The target is the probable chemoreceptor glutamine deamidase CheD from Bacteria.

Target sequence: MKDKTDKPVPVNYFLEPGYIFIASEPTIISGVIGSGVSVCLFDRKKMFGGMNLYQFPYVRERQKATARYGNASTPTLIRMMLNNGSDIRHLEAQILGGAYNRKISHDNIGQENIMAARKFLHRNRIAVTSEDVGGEKGRKVIFNTSNNEVAVMKVDRIRACDWYPYENHRG

Starting binder, a minibinder of 80 residues: MEDEEEILEKFLKENEGEVELSLDDLIKLSSKLAKRLDTGYVLMFKVDEEGRNVLKVEFKDSKITFIEEDGKFKFKKEPK

Computed backbone of the complex, before any changes:
Amino acid sequence: MKDKTDKPVPVNYFLEPGYIFIASEPTIISGVIGSGVSVCLFDRKKMFGGMNLYQFPYVRERQKATARYGNASTPTLIRMMLNNGSDIRHLEAQILGGAYNRKISHDNIGQENIMAARKFLHRNRIAVTSEDVGGEKGRKVIFNTSNNEVAVMKVDRIRACDWYPYENHRG
Amino acid sequence: MEDEEEILEKFLKENEGEVELSLDDLIKLSSKLAKRLDTGYVLMFKVDEEGRNVLKVEFKDSKITFIEEDGKFKFKKEPK
């Protein structure tokens, strides 16, 4: 059997805000992204990947860092890949999200979320091979961890909490 | 991480308990558990509504949830 259909059928996983996901087997990771950002991290040698979805760029105090913050989420995703056997030199990334809905949000936190991802990936010398960021529309995305393929559909309507997850979140 | 083999045996035997390990150590241990169980695994990391770090590890037939409280992780092992 010699064609693409001989590969294992990927499992499906829906990624929620504040989660970081990796799997040793092929996975189709899907998500809905408003002002948050997802980093899709892929090991081009071992052919697996992981994905986060954070909502805030930085946690600023001694409170526990959480995966809702980019300065905790992206470094943790990298550590999870390394602990699963990756060499950092084989990692490459795609950045998704960071939209700004002026009708719901007073601040463009999406721009800050994008810059947080760029900063940590650059600091780790991980190449960003693609970006689909910014703008005014939300995104429904899928990421195939076995081949690093991302598909993005821009959408007009997503939940309000995907745009502005404030009020109910820590810091 | 002291007594890694003892910790692994505790996780394999017990349905719940506590450990004094960092989140990074738990991630590392989860990879070792997958190897001992000879299975693939899925890691998920989130913060719950109370602001606690939660690490979920899913294997072929079971899952282990670690929840951080007061500087320690409580764990519970469940069938899938």
């Amino acid at each position: 059997m010699k064609d693409k259909t001989d590969k294992p059928v990927p499992v499906n996983y829906f990624l929620e805000p504040g989660y970081i996901f990796i799997a040793s087997e092929p996975t189709i990771i899907s998500g809905v992204i408003g002002s948050g950002v997802s980093v899709c991290l892929f090991d081009r040698k071992k052919m697996f990947g992981g994905m986060n979805l954070y909502q805030f760029p930085y946690v600023r105090e001694r409170q526990k860092a959480t995966a809702r913050y980019g300065n905790a989420s992206t470094p943790t995703l990298i550590r999870m890949m390394l602990n699963n056997g990756s060499d950092i030199r084989h990692l490459e990334a795609q950045i998704l999200g960071g939209a700004y809905n002026r009708k719901i949000s007073h601040d463009n936190i999406g721009q800050e979320n994008i810059m947080a991802a760029r900063k940590f990936l650059h600091r780790n010398r991980i190449a960003v091979t693609s970006e689909d960021v910014g703008g005014e529309k939300g995104r429904k995305v899928i990421f195939n961890t076995s081949n690093n393929e991302v598909a993005v559909m821009k959408v007009d309507r997503i939940r309000a909490c995907d745009w502005y997850p404030y009020e109910n979140h820590r810091g | 991480m002291e007594d890694e083999e003892e910790i692994l045996e505790k996780f394999l035997k017990e349905n719940e308990g506590e450990v004094e390990l960092s989140l990074d150590d738990l991630i590392k241990l989860s990879s070792k558990l997958a190897k001992r169980l000879d299975t693939g695994y899925v890691l998920m990391f989130k913060v719950d509504e109370e602001g606690r770090n939660v690490l979920k590890v899913e294997f072929k037939d079971s899952k282990i949830t670690f929840i951080e409280e007061d500087g320690k992780f409580k764990f519970k092992k469940e069938p899938k």

Every structure and every outcome below was computed from models of the interface; none was measured in an experiment.

With F45L, the hold of the binder on the target was predicted to be essentially unchanged. Binder residue 45 sits in strand 2, where F45 shared a backbone-to-backbone hydrogen bond with target I20 and packed against I20 and T76. L45 kept the backbone bond and the I20 contact but lost T76. Nearby, binder M44 lost its contact with F21 and K46 its hydrogen bond to Y19. The likely reading is that a smaller nonpolar side chain still covered I20 well enough. The parent sequence stayed as it was.

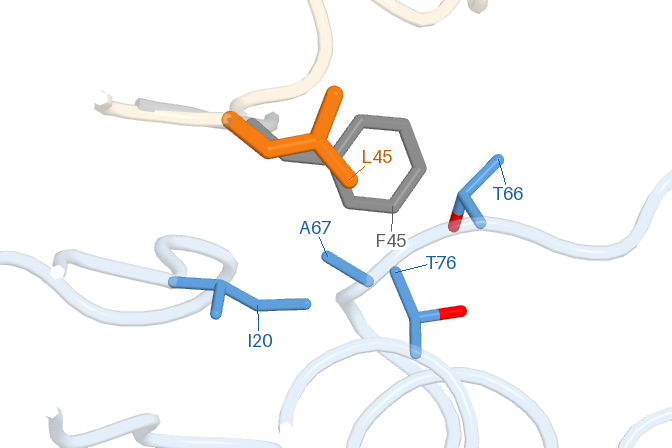
F45L in close-up, with the old side chain in gray, the new one in orange and target residues I20, T66, A67 and T76 in blue. Only one of the repeated predictions is pictured each time, with dashes for its possible hydrogen bonds; only those that persist from model to model count as bonds in the text.

The predicted affinity conferred by K46F exceeded that of the running best. One position along strand 2, K46 had hydrogen-bonded to target Y19 and packed against it. F46 gave up the hydrogen bond and kept the packing, while binder N53, on strand 3, gained a side-chain hydrogen bond to the backbone of A65. A plausible reason is that an aromatic ring suits a tyrosine neighbor better than a charged chain does. K46F was carried forward into the parent sequence.

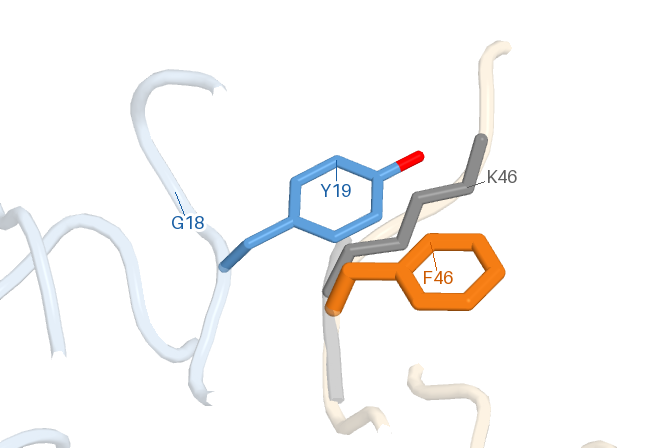
K46F in close-up, with target residues G18 and Y19.

The binder bearing N53R was predicted to stick to the target worse than the running best. In the parent sequence, the side chain of N53 bonded to the backbone of target A65. R53 lost that bond and was left with only a slight contact there, and binder Y41 no longer packed against N84. Arginine is larger and charged, so it probably could not take over the asparagine's role in the same space. The swap was dropped.

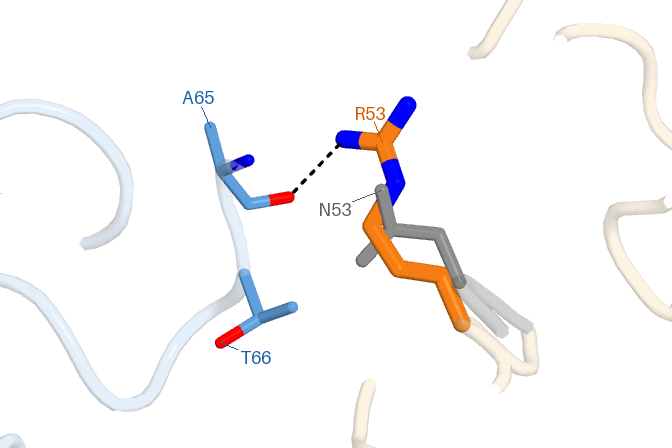
N53R in close-up, with target residues A65 and T66.

Introduced into this binder, M44R/F46A was predicted to be a severe setback for binding. Both positions lie on strand 2: M44 had packed against target Y13 and F21, and F46 against Y19. The model found no dependable placement for this mutant, so there are no new contacts to compare. One swap put a charge among aromatic residues and the other removed a ring, and either could have done the damage; the pair cannot be divided. The parent sequence was kept.

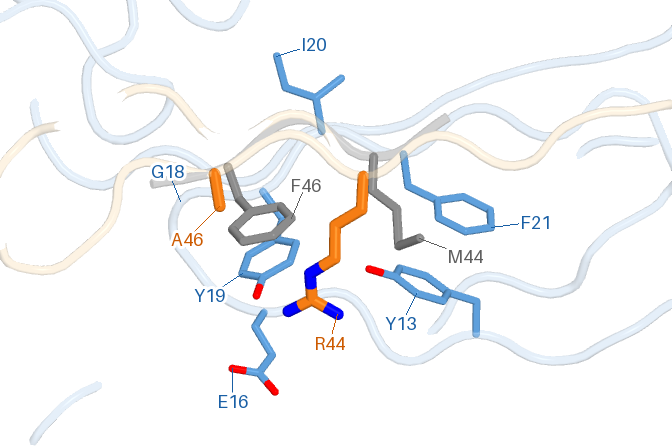
M44R/F46A laid onto the earlier design's pose, with target residues Y13, E16, G18, Y19, I20 and F21.

With I27R/F46Y in place, predicted binding fell drastically. I27 is on helix 2, where it packed against target M80 and N83; F46 lay against Y19. Again the model could not settle the binder on the target. Placing a charge where a nonpolar side chain had packed is the likelier cause, since tyrosine keeps the aromatic ring, but this mutant alone cannot prove it. Neither swap was retained.

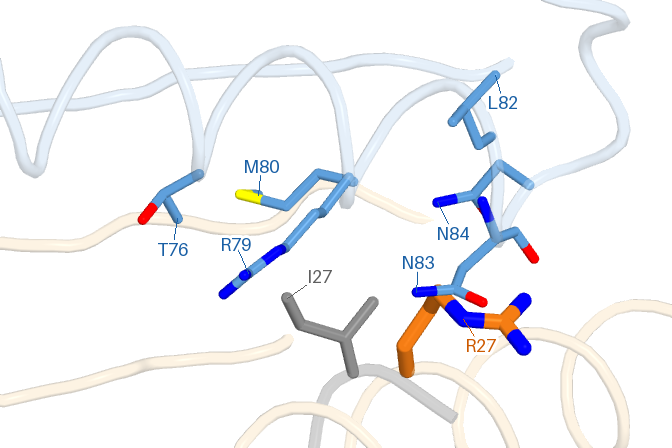
I27R laid onto the earlier design's pose, with target residues T76, R79, M80, L82, N83 and N84.

Bottom line on D24R/V42M: poorer predicted binding. D24, on helix 2, had formed a salt bridge with target R79. R24 still touched R79, but now with like charge facing like charge. On strand 2, M42 kept the contacts V42 had made with F21 and A23. The bond from binder N53 to the backbone of A65 also disappeared. Charge repulsion is the natural suspect, though the two swaps were not tested apart. The parent sequence did not change.

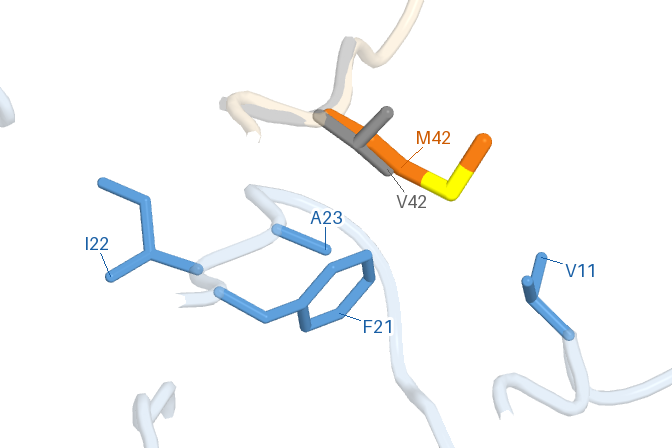
V42M in close-up, with target residues V11, F21, I22 and A23.

With K28Q, the hold of the binder on the target was predicted to be about the same. K28, on helix 2, had made only a marginal contact with target N83. Q28 packed against N83 and hydrogen-bonded to it. The lesson is a useful one: a new hydrogen bond need not bring a predicted gain, perhaps because polar groups give up water to make it. The mutant was not adopted.

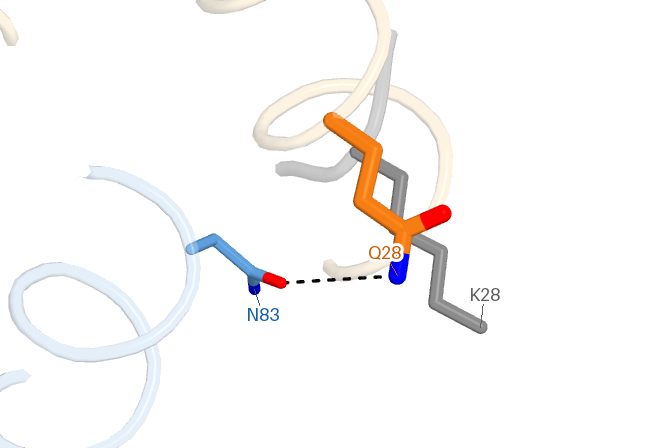
K28Q in close-up, with target residue N83.

The predicted affinity conferred by F46P trailed far behind that of the running best. This swap stood alone, so the loss belongs to it. F46 had packed against target Y19 from strand 2, and with proline the model gave no reliable arrangement of the complex. Proline has no aromatic ring and is rigid in the backbone, and either property could explain the failure. F46 remained in the parent sequence.

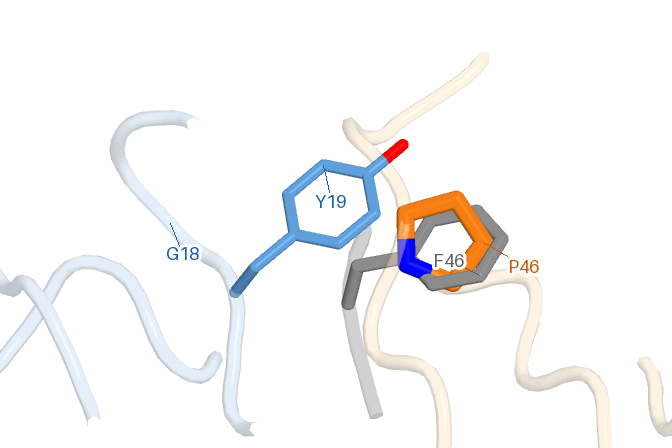
F46P laid onto the earlier design's pose, with target residues G18 and Y19.

The binder bearing L43M/F46Q was predicted to stick to the target worse than the running best. On strand 2, M43 kept the backbone-to-backbone hydrogen bond with target I22 but exchanged packing on M80 for packing on I22. Q46 still packed against Y19 and added a hydrogen bond to it. Losing the aromatic ring at 46 may have cost more than that bond returned, but the pair leaves the blame unassigned. Both swaps were set aside.

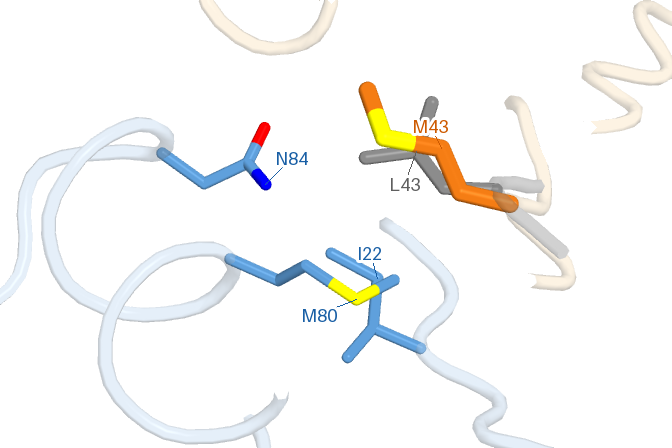
L43M in close-up, with target residues I22, M80 and N84.

Introduced into this binder, G40P/V47P was predicted to be a large improvement for binding. Residue 40 is in the loop before strand 2, and residue 47 is on that strand. G40 had been only marginally in touch with target S24 and E25, whereas P40 packed against E25. V47 had packed against T66 and R68, and P47 added G18. The prolines probably helped by offering more nonpolar surface, but their shares of the gain are unknown. Both entered the parent sequence.

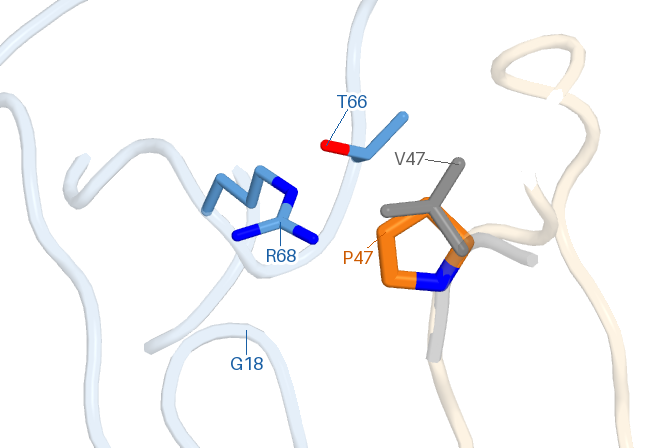
V47P in close-up, with target residues G18, T66 and R68.

With L43M in place, predicted binding rose by a large margin. This was the strand 2 swap seen earlier beside F46Q, now alone and in a parent sequence that carried P40 and P47. The backbone bond with target I22 persisted; the side chain left M80 and packed against I22 and N84. Methionine's flexible, unbranched chain may have settled better against those two residues. L43M was carried forward.

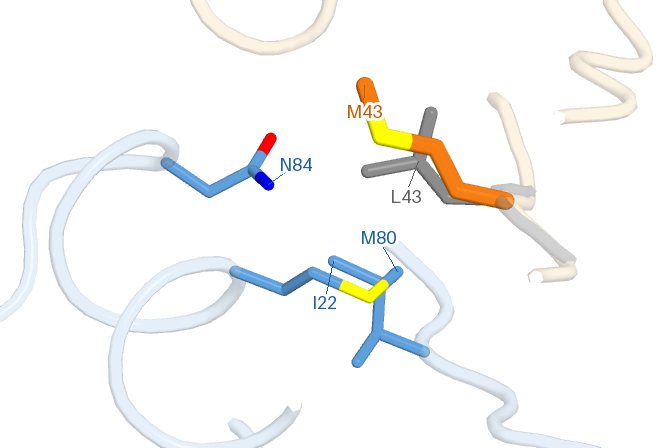
L43M in close-up, with target residues I22, M80 and N84.

Bottom line on V42S: predicted binding essentially unaffected. V42 had packed against target F21 and A23 from strand 2, and S42, smaller and more polar, touched the same two residues. The contact here apparently asks little of the side chain. The parent sequence stood.

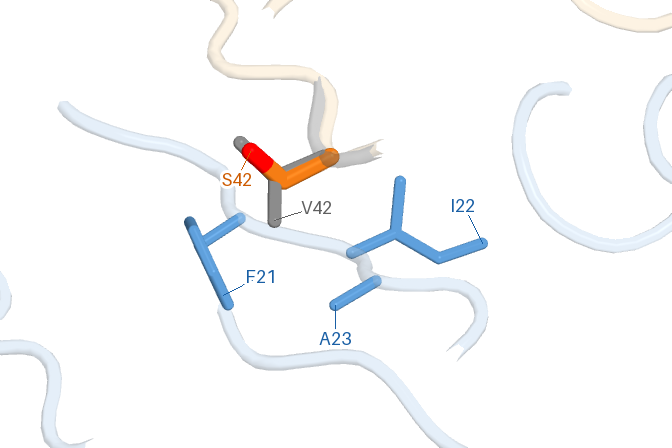
V42S in close-up, with target residues F21, I22 and A23.

With I27L, the hold of the binder on the target was predicted to loosen greatly. On helix 2, L27 kept I27's contacts with target M80 and N83 and even added R79. Around it, however, D24 lost its hydrogen bond and packing on N83, and K28 lost its packing there, while L23 gained a contact with R79 and S31 a bond to the backbone of N83. Isoleucine and leucine are equal in size but differently branched, so shape is the probable issue, although the contacts alone don't account for so large a drop. I27 stayed.

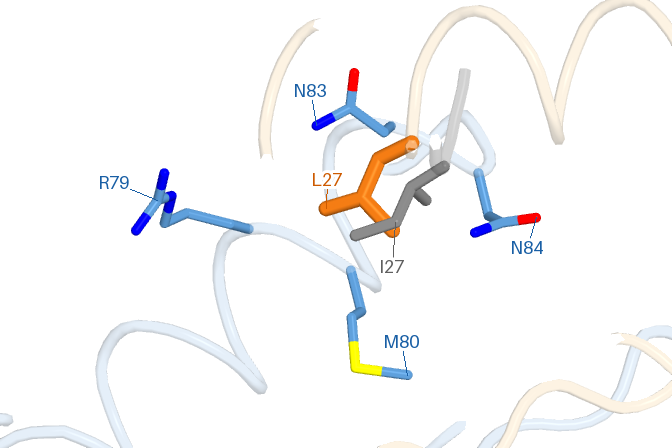
I27L in close-up, with target residues R79, M80, N83 and N84.

The predicted affinity conferred by D3S/I27L trailed far behind that of the running best. D3, in a loop, had no steady contact with the target, and neither did S3. L27 again touched R79, M80 and N83, and D24 and K28 again lost their packing on N83. Since I27L alone had already brought a loss of this class, it is enough to explain the result. The parent sequence was unchanged.

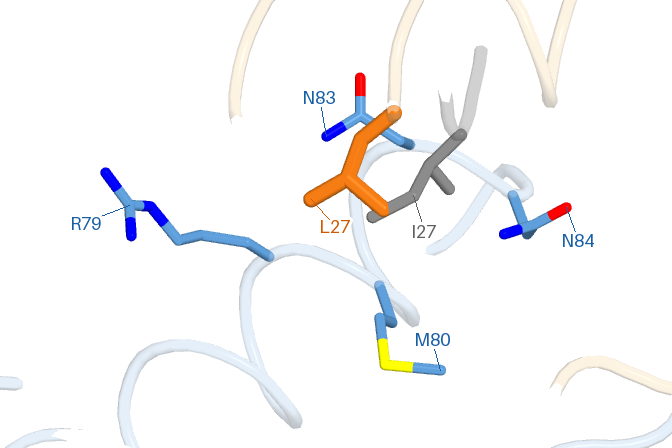
I27L, from the D3S/I27L mutant, in close-up with target residues R79, M80, N83 and N84.

The binder bearing M44E was predicted to stick to the target about as well as the running best. On strand 2, M44 had packed against target Y13 and F21. E44 gave up F21, packed against Y13 and Y19, and hydrogen-bonded to Y13. The new polar contact may have paid for the lost nonpolar one. The swap was not carried forward.

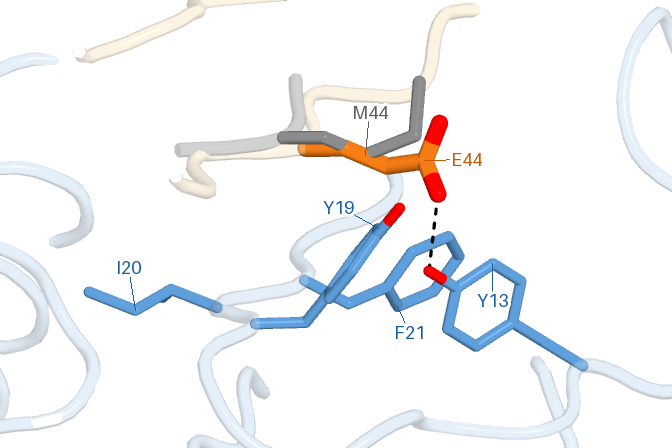
M44E in close-up, with target residues Y13, Y19, I20 and F21.

Introduced into this binder, Y41F/V42S was predicted to be a roughly neutral change for binding. Y41, in the loop leading into strand 2, lost its hydrogen bond to target N84 when it became phenylalanine, but kept its backbone bonds to S24 and its packing on S24 and N84. S42 held on to F21 and A23. Binder S31 gained a bond to N84, which may have offset the lost one. The parent sequence remained.

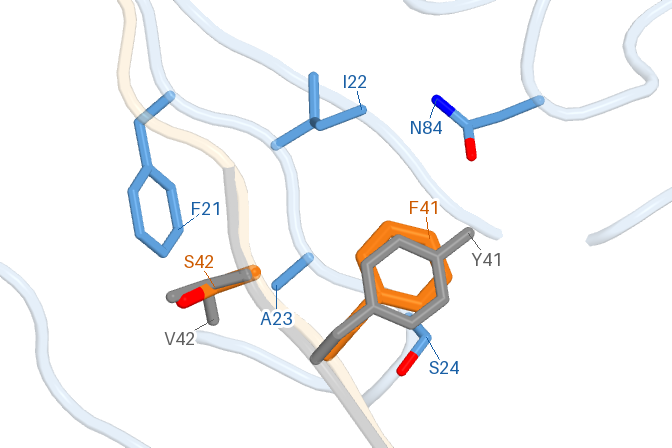
Y41F/V42S in close-up, with target residues F21, I22, A23, S24 and N84.

With Y41F in place, predicted binding stayed about level. Tested alone, the swap again removed the hydrogen bond to target N84 and preserved the backbone bonds to S24, while F41 added packing on I22. S31 once more bonded to N84. The tyrosine's hydroxyl group therefore seems dispensable. Y41 was kept.

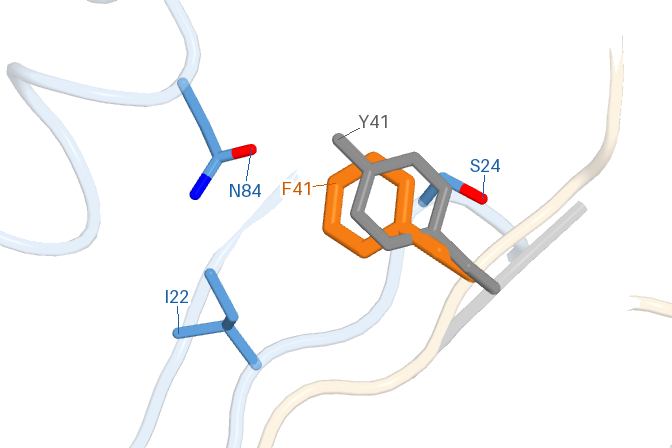
Y41F in close-up, with target residues I22, S24 and N84.

The best design was thus the starting binder with K46F, G40P/V47P and L43M, predicted to bind far better than the start.

Final binder sequence: MEDEEEILEKFLKENEGEVELSLDDLIKLSSKLAKRLDTPYVMMFFPDEEGRNVLKVEFKDSKITFIEEDGKFKFKKEPK

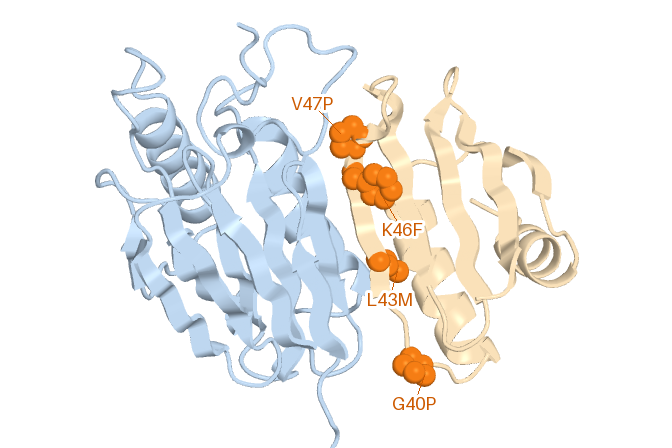
The whole final complex, with the target in pale blue, the binder in pale orange and the side chains that differ from the start as orange spheres.

What does this target want from a binder? The predictions favor a strand laid along target residues 20 to 24, held by backbone bonds from binder positions 41, 43 and 45. Position 43 favors methionine, packed against I22 and N84. Position 46 favors phenylalanine over lysine beside Y19, and proline there should be avoided; glutamine and alanine look doubtful, but were tried only in company. Prolines at 40 and 47 are favored as a pair.

On the helix, position 27 wants isoleucine against M80 and N83. Leucine was costly, and arginine is a poor prospect, though it was never isolated. Position 24 probably wants a negative charge facing R79, and a positive one is best avoided. On strand 3, N53 should be kept for its bond to the backbone of A65, not exchanged for arginine.

Elsewhere there is freedom: Y41F, V42S, F45L, K28Q and M44E were each predicted to be nearly neutral, so these positions can be adjusted for other needs. Arginine at 44 remains a risk, since it appeared only in a mutant that failed badly in the predictions. The broader habit to take away is to judge a swap by its whole neighborhood, because an added contact or hydrogen bond did not by itself forecast a gain.